# Designing a minibinder for a RiboL-PSP-HEPN domain-containing protein

The target is a RiboL-PSP-HEPN domain-containing protein from a Gemmatimonadota bacterium.

Target sequence: MSILAALEAAFRMDFLQRCYKRQKDSLSRSFRTLYQDKGQYVPLGDIFLQWKSHSTVPRSIISELEQAFKYRHWLAHGRYWTLKIGREYDYDDIYTLAESIYNSFPFEE

Starting binder: DNEPILRFLSALRRLIRAFLKLLFAPPGSRSELRQEFRREEQEAKRAFREMMRDGRFSEEVRRDMTELYDFAMRLRREIVRHQ

Here is the predicted structure of the unmutated complex.
């Protein structure tokens, strides 16, 4: 799913940018600690956890992201296991989520 | 110190933003948004070359940034598919 891959990349690039910019806010400090422990391949879930813990972003947006990426993972693995997904995500759902993220999410400039 | 990496990451995020704008665009605005995407693509290419020319970054950093760059360069193919 190209939209979710682009979103993942945006979150990873923001993560790295905050790590390399070395800003002193709590989110940036938590990202640097996480980067020191796990490098570039830090699980996306760990990045989202830091956003929940160290920002004022509504938790519902983060939860929606987590659900969407969990659904993508399930699709990519050929439905080997029944995941407890609250719902499926069609193209329009992912499109709407991506639009919401790009309109409101506070990515580093 | 980290300025070349920061410029590169910022350019890549702008390119991803331009990609998503194209996906959301109504038909009447796509020409302008395609021009924006191509400008951001050229800027990302320039920033990548400048960062890699710098010479002070480890092989691990160079590999990691190359993976991000390669992903971003594939976005143009996705735009063609969504015409």
């Amino acid at each position: 799913m190209s939209i979710l891959a682009a979103l993942e990349a945006a979150f990873r690039m923001d993560f790295l940018q905050r790590c390399y910019k070395r800003q002193k806010d709590s989110l940036s400090r938590s990202f640097r600690t996480l980067y020191q422990d796990k490098g570039q391949y830090v699980p996306l879930g760990d990045i989202f956890l830091q956003w929940k813990s160290h920002s004022t972003v509504p938790r519902s947006i983060i939860s929606e992201l987590e659900q969407a990426f969990k659904y993508r993972h399930w699709l990519a693995h050929g439905r080997y296991w029944t995941l407890k997904i609250g719902r499926e995500y069609d193209y329009d759902d992912i499109y709407t989520l991506a639009e919401s993220i790009y309109n409101s999410f506070p990515f580093e400039e | 110190d980290n300025e070349p990496i920061l410029r590169f990451l910022s350019a890549l995020r702008r390119l991803i933003r331009a990609f998503l704008k194209l996906l959301f665009a109504p038909p009447g605005s796509r020409s302008e948004l395609r021009q924006e995407f191509r400008r951001e693509e050229q800027e990302a290419k320039r920033a990548f070359r400048e960062m890699m020319r710098d010479g002070r970054f480890s092989e691990e950093v160079r590999r990691d940034m190359t993976e991000l760059y390669d992903f971003a360069m594939r976005l143009r193919r996705e735009i063609v598919r969504h015409q």

All structures and binding outcomes here are computational predictions, and none has been measured.

## The two ends of the binder's first helix

What does N2R do, in the loop leading into the binder's first helix? It is predicted to be strongly deleterious. Asparagine lies against target Y20 and hydrogen bonds to its backbone. Arginine keeps the packing but loses the bond and brings a positive charge near target R22, so repulsion may add to the cost.

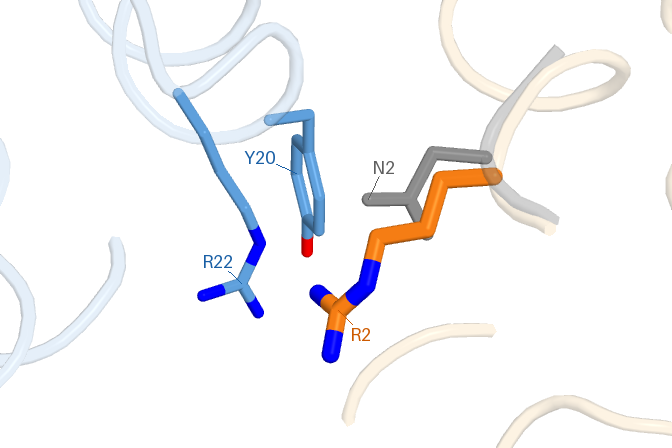
N2R beside target Y20 and R22, with the old side chain gray, the new one orange and target residues blue. In every panel, a dashed line is a polar contact in that particular model; only those that persist from model to model count as bonds in the text.

And L23M, at the helix's far end? The variant ranks about level with the starting design. Methionine gives up leucine's contact with target I3, and its backbone hydrogen bond moves from target Y95 to Y91. Binder F24 now reaches I3, perhaps compensating.

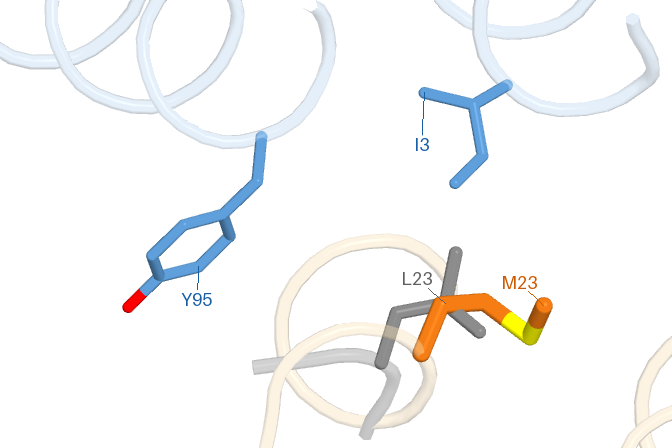
L23M with target I3 and Y95.

Does F24Q, next door, change anything? It is predicted to be neutral. The phenylalanine ring covers target Y95, A98 and E99, whereas glutamine keeps only Y95, hydrogen bonding to its backbone. A long polar side chain apparently serves here too.

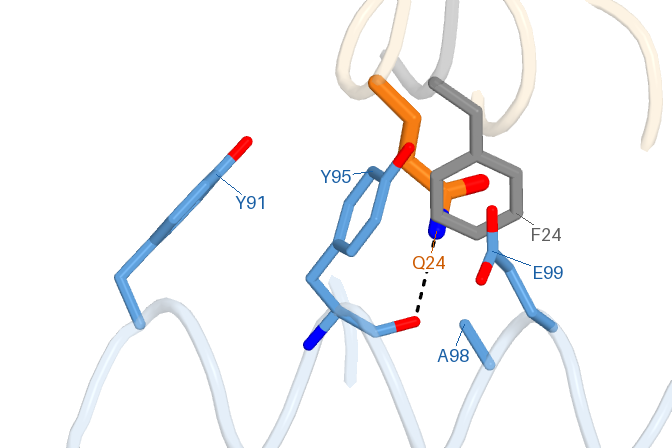
F24Q with target Y91, Y95, A98 and E99.

How does L9F/I16F/F24I fare along the same helix? It ranks far lower. Binder F9 adds target Y20 to leucine's contacts, but F16 loses target A6 and A10, and I24 retains only Y95. The new rings may be too bulky for close helix packing, although no single mutation can be blamed.

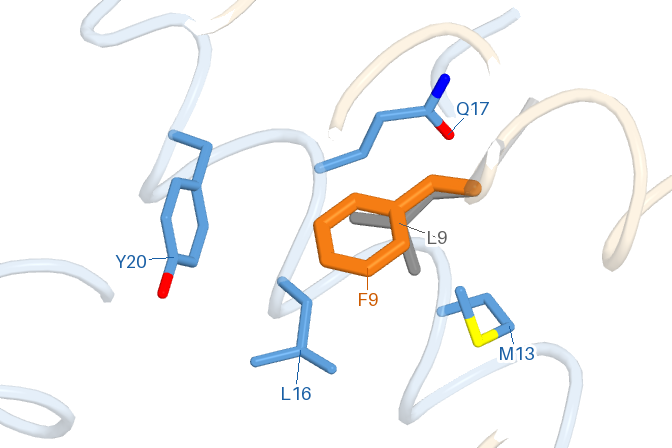
L9F with target M13, L16, Q17 and Y20.

What about a single new ring, L6F? The modelled interface deteriorates sharply. Phenylalanine meets the same target residues as leucine, Q17, Y20 and K21, but elsewhere binder N2 stops packing against Y20 and binder I16 leaves target A10. The larger side chain may disturb how the whole helix sits.

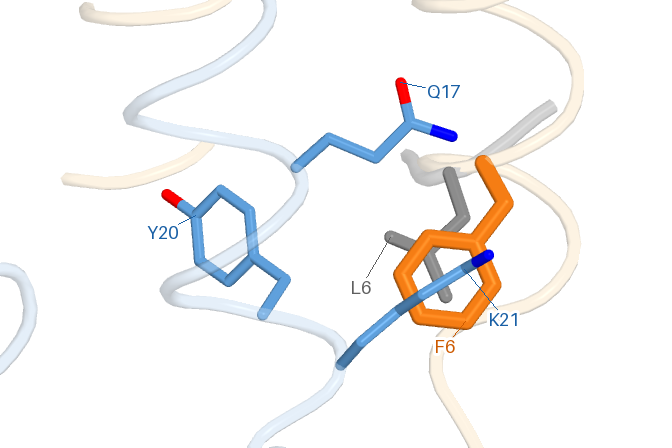
L6F with target Q17, Y20 and K21.

## The middle of the first helix and its neighbors

What happens with R13Q, midway along the helix? The variant outperforms the starting design in silico and becomes the current lead. Arginine lies across target M13, D14 and E108, hydrogen bonding to Q17 and the E108 backbone. Glutamine instead rests on target A10 and bonds to its backbone. The lost contacts make the gain hard to explain, though a shorter, uncharged side chain may fit more easily.

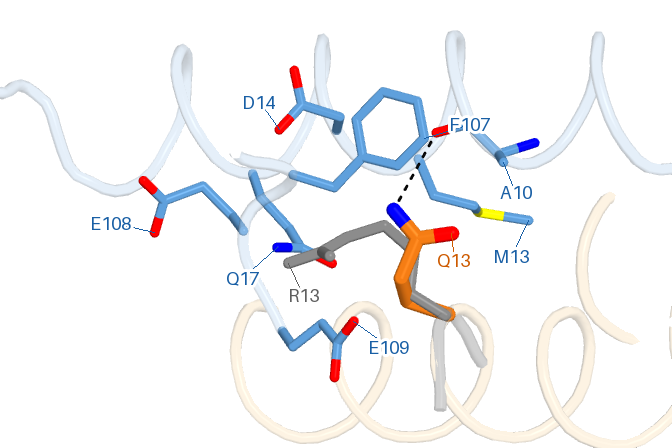
R13Q with target A10, M13, D14, Q17 and E108.

Now take L9V/D64W/E78Q, which also involves the binder's third helix: where does it land? Far below the current lead. Binder V9 keeps target L16 and Q17 and adds M13. W64 spreads over target L16, Y35 and Q40 but loses a backbone hydrogen bond to Q40, while Q78 bonds to target S2. Binder N2 also loses its bond to target Y20, yet these mixed changes do not clearly explain so large a drop.

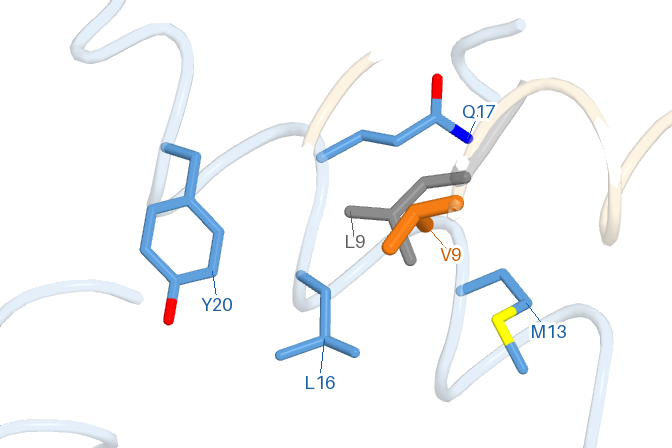
L9V with target M13, L16, Q17 and Y20.

What follows from removing a charge with R17L? The ranking hardly moves. Arginine packs against target Y102, while leucine turns to target E109 and binder K21 takes over at Y102. That substitution by a nearby side chain may be why the charge seems dispensable.

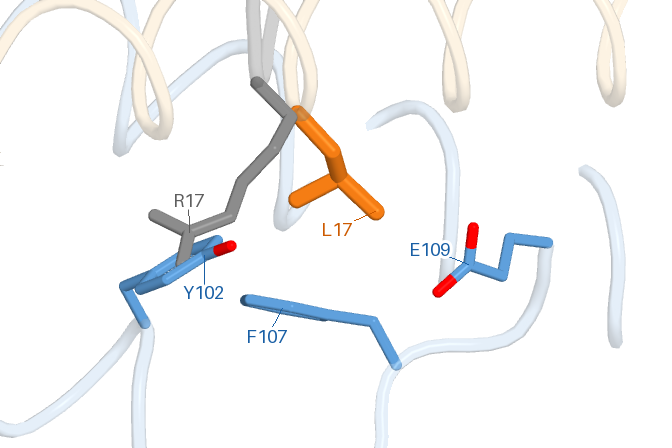
R17L with target Y102, F107 and E109.

How do the mutations L6I/S10T/L68S add up? Together they are predicted to be neutral. Binder I6 keeps target Y20 and K21 but loses Q17, which gains a hydrogen bond from T10. That threonine also presses against target E109, and S68 on the third helix still touches target M13. Gains and losses may cancel.

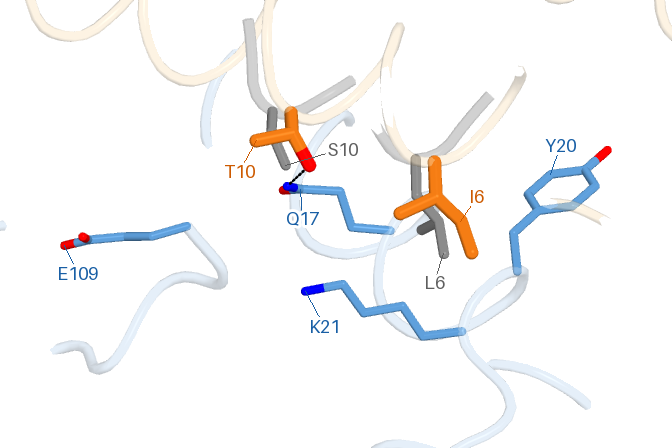
L6I and S10T with target Q17, Y20, K21 and E109.

What should we expect of Q13V/L23T/D64L? By the model, it is less likely to bind than the current lead. Binder T23 engages target I3 and Y95, and L64 adds target L16 and Y41 while losing its backbone bond to Q40. Valine at position 13 only grazes the target and cannot form glutamine's side-chain hydrogen bond to A10, a plausible but unisolated cause.

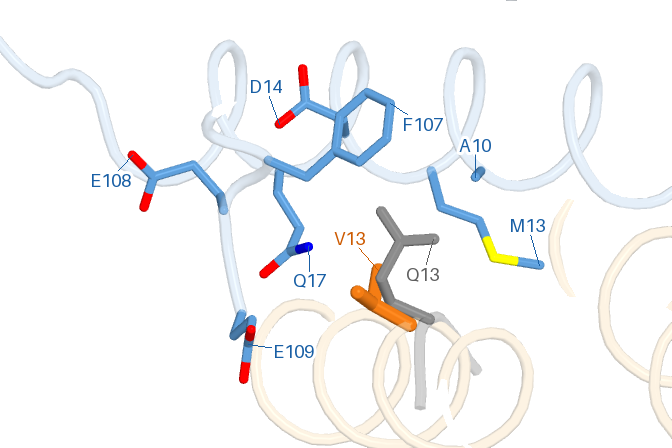
Q13V with target A10, M13, Q17, E108 and E109.

Does trimming a side chain with L12A matter? The variant ranks about the same, so the current lead stays. Alanine still touches target M13, just as leucine does, suggesting that the extra bulk contributes little.

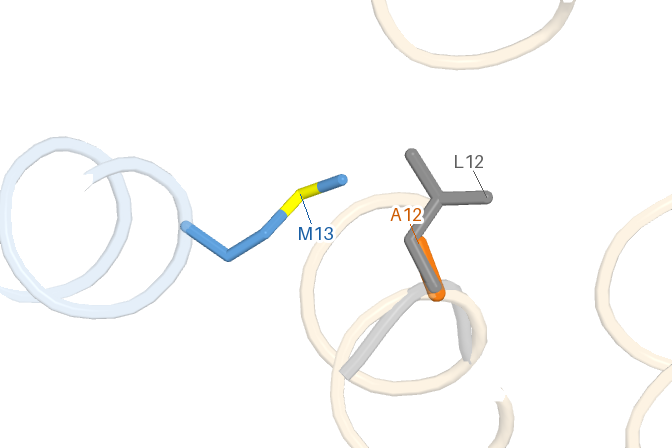
L12A with target M13.

## The surfaces around target Y102 and Q40

What do the aromatic mutations N2Y/F19Y/L20F bring? The modelled interface improves, and this variant becomes the current lead. Binder Y2 lies against target Y20 without asparagine's hydrogen bond, and Y19 keeps phenylalanine's contact with target A6. F20 retains target I3, A6 and Y102 and extends to L7 and A98. Fuller coverage of this hydrophobic patch is a likely contributor, though the mutations are tested only together.

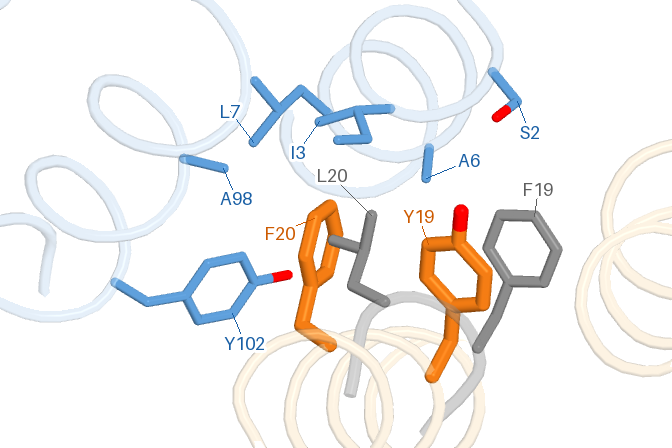
L20F and F19Y with target I3, A6, L7, A98 and Y102.

On this background, what is the effect of F24S? It underperforms in silico. Serine touches only target Y95, giving up A98 and E99, and binder R17 loses its salt bridge to target E109. Glutamine gives up the same packing without penalty in the starting design, so the difference may lie in serine's short reach, its lack of a bond to Y95, or the changed background.

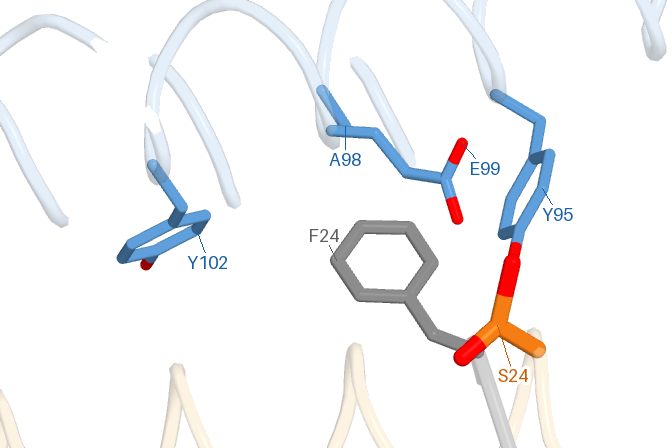
F24S with target Y95, A98, E99 and Y102.

Where does L12A/E60D/D64Y rank? Higher, and it is carried forward as the current lead. Aspartate at binder position 64 touches just target Q40, whereas tyrosine covers L16, Q40 and Y41 and hydrogen bonds to the Q40 backbone. D60 adds a backbone bond to Q40 where glutamate has no lasting contact, although binder E67 loses its bond to Y41. A12 still meets target M13. Since L12A alone is neutral on an earlier background, the third-helix pair probably supplies the gain.

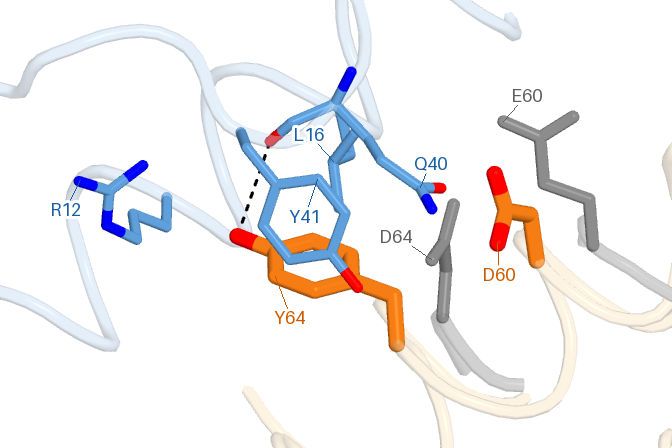
D64Y and E60D with target R12, L16, Q40 and Y41.

## Along the target's N-terminal helix

How does the interface respond to L9K/D60N/L75I? The combination is predicted to be highly deleterious. Binder N60 keeps the bond to target Q40, and I75 settles against target A6. Lysine at position 9 hydrogen bonds to target Q17 but loses leucine's packing on M13 and Y20, while binder L6 loses Q17, Y20 and K21. A charge in this largely nonpolar site may unseat that end of the helix.

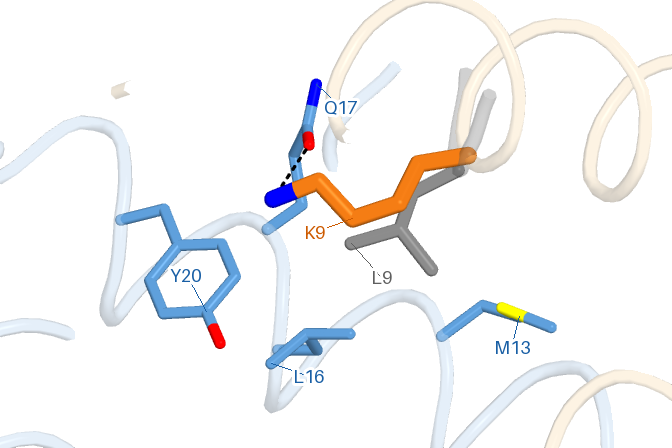
L9K with target M13, L16, Q17 and Y20.

What about L9Q/F20I/E67Q, which introduces no charge? The model makes it much less likely to bind. Binder Q9 retains only target Q17, and I20 only target Y102, while Q67 brushes target Y41 much as glutamate does. Hydrophobic packing thins at both ends of the first helix, and either loss could matter.

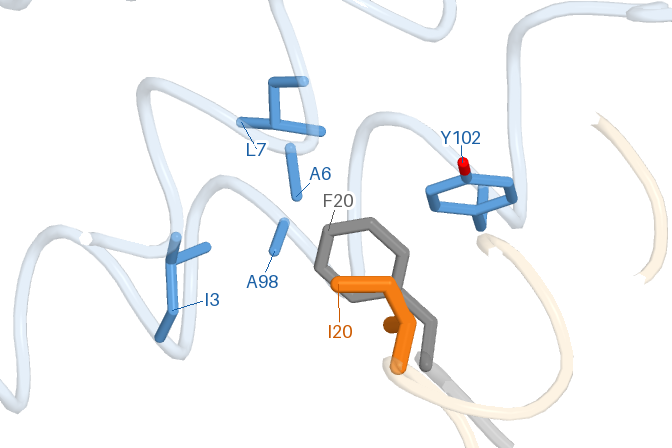
F20I with target I3, A6, L7, A98 and Y102.

Does Y2I/F71V/E78L shift the balance? It performs on a par with the current lead in silico. Binder I2 keeps target Y20. V71 holds target A9 but gives up M1, A5 and A6, and L78 touches M1 without glutamate's hydrogen bond. New bonds from binder D60 to target Y41 and binder Y64 to target R12 may offset these losses.

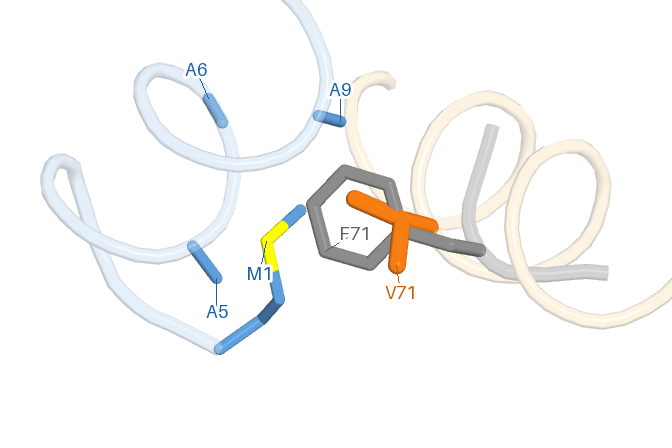
F71V with target M1, A5, A6 and A9.

What comes of S10G/R14L/F20L? The variant ranks lower. Binder G10 loses serine's hydrogen bond to the target E109 backbone, while L14 still packs against E109. Leucine at position 20 makes no stable contact with the patch phenylalanine covers. That fits a preference for the ring, although glycine could also destabilize the helix.

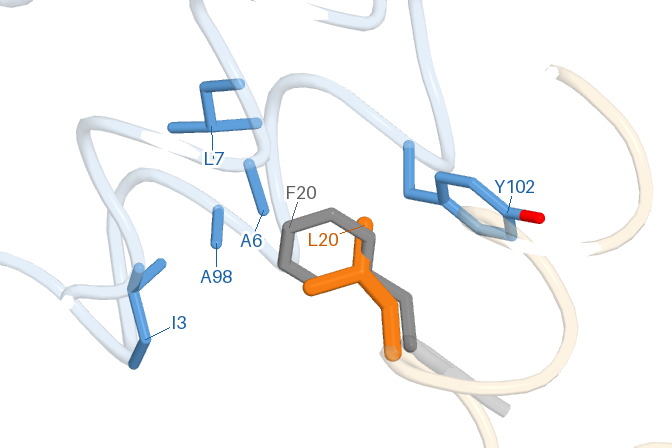
F20L with target I3, A6, L7, A98 and Y102.

And how does S10E/Q13F/E78F compare? The modelled interface deteriorates. Binder E10 trades the bond to target E109 for a salt bridge with target K21, and F78 moves from target M1 to S2. F13 packs against target A10 and F107 but forfeits glutamine's bonds to the A10 and E108 backbones. The new contacts apparently do not make up for the lost hydrogen bonds.

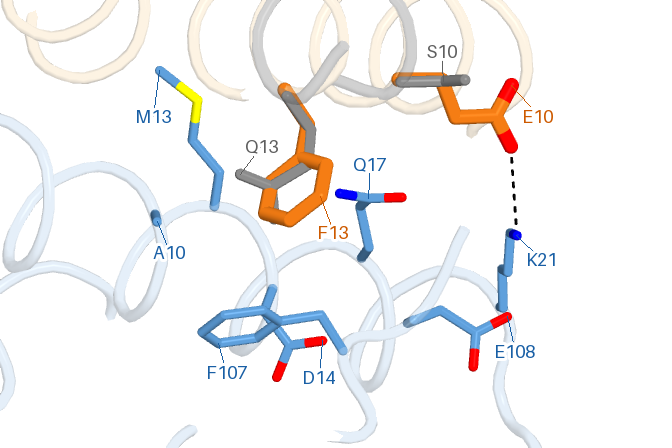
Q13F and S10E with target A10, Q17, K21, F107 and E108.

## What this target wants

The best design overall carries N2Y/L12A/R13Q/F19Y/L20F/E60D/D64Y. It ranks far above the starting design, with a confidently predicted interface.

Final sequence: DYEPILRFLSAAQRLIRAYFKLLFAPPGSRSELRQEFRREEQEAKRAFREMMRDGRFSEDVRRYMTELYDFAMRLRREIVRHQ

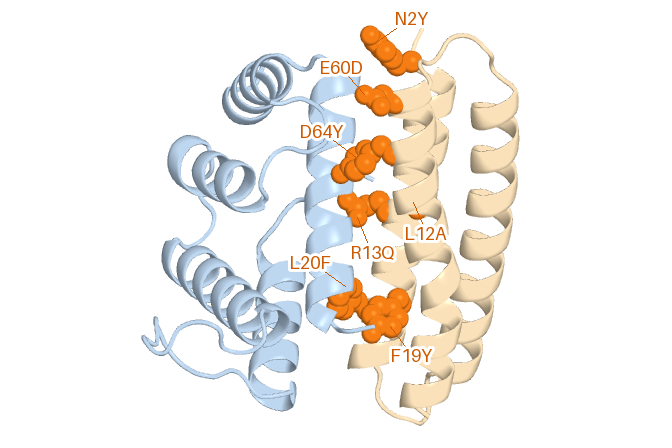
The final complex, with the target pale blue, the binder pale orange and side chains that differ from the start as orange spheres.

The predictions favor a hydrophobic stripe along the binder's first helix, with medium-sized aliphatic residues at positions 6, 9 and 16 facing the target's helix from A9 to K21. Every variant replacing binder L9 ranks far lower, although each carries other mutations. At binder position 20, they favor phenylalanine across target I3, A6, L7, A98 and Y102. Binder position 24 accepts phenylalanine or glutamine against target Y95.

Polar contacts appear to matter too. Glutamine is favored at binder position 13, where it bonds to the target's backbone at A10 and E108. On the third helix, the model favors D60 together with Y64 against target L16, Q40 and Y41, a site suited to a ring that can also hydrogen bond. Binder positions 12, 17 and 23 look more tolerant.

The predictions argue against arginine at binder position 2, near target R22, phenylalanine at position 6 and serine at position 24. With less certainty, they also disfavor polar residues at position 9, nonpolar ones at position 13 and smaller ones at position 20.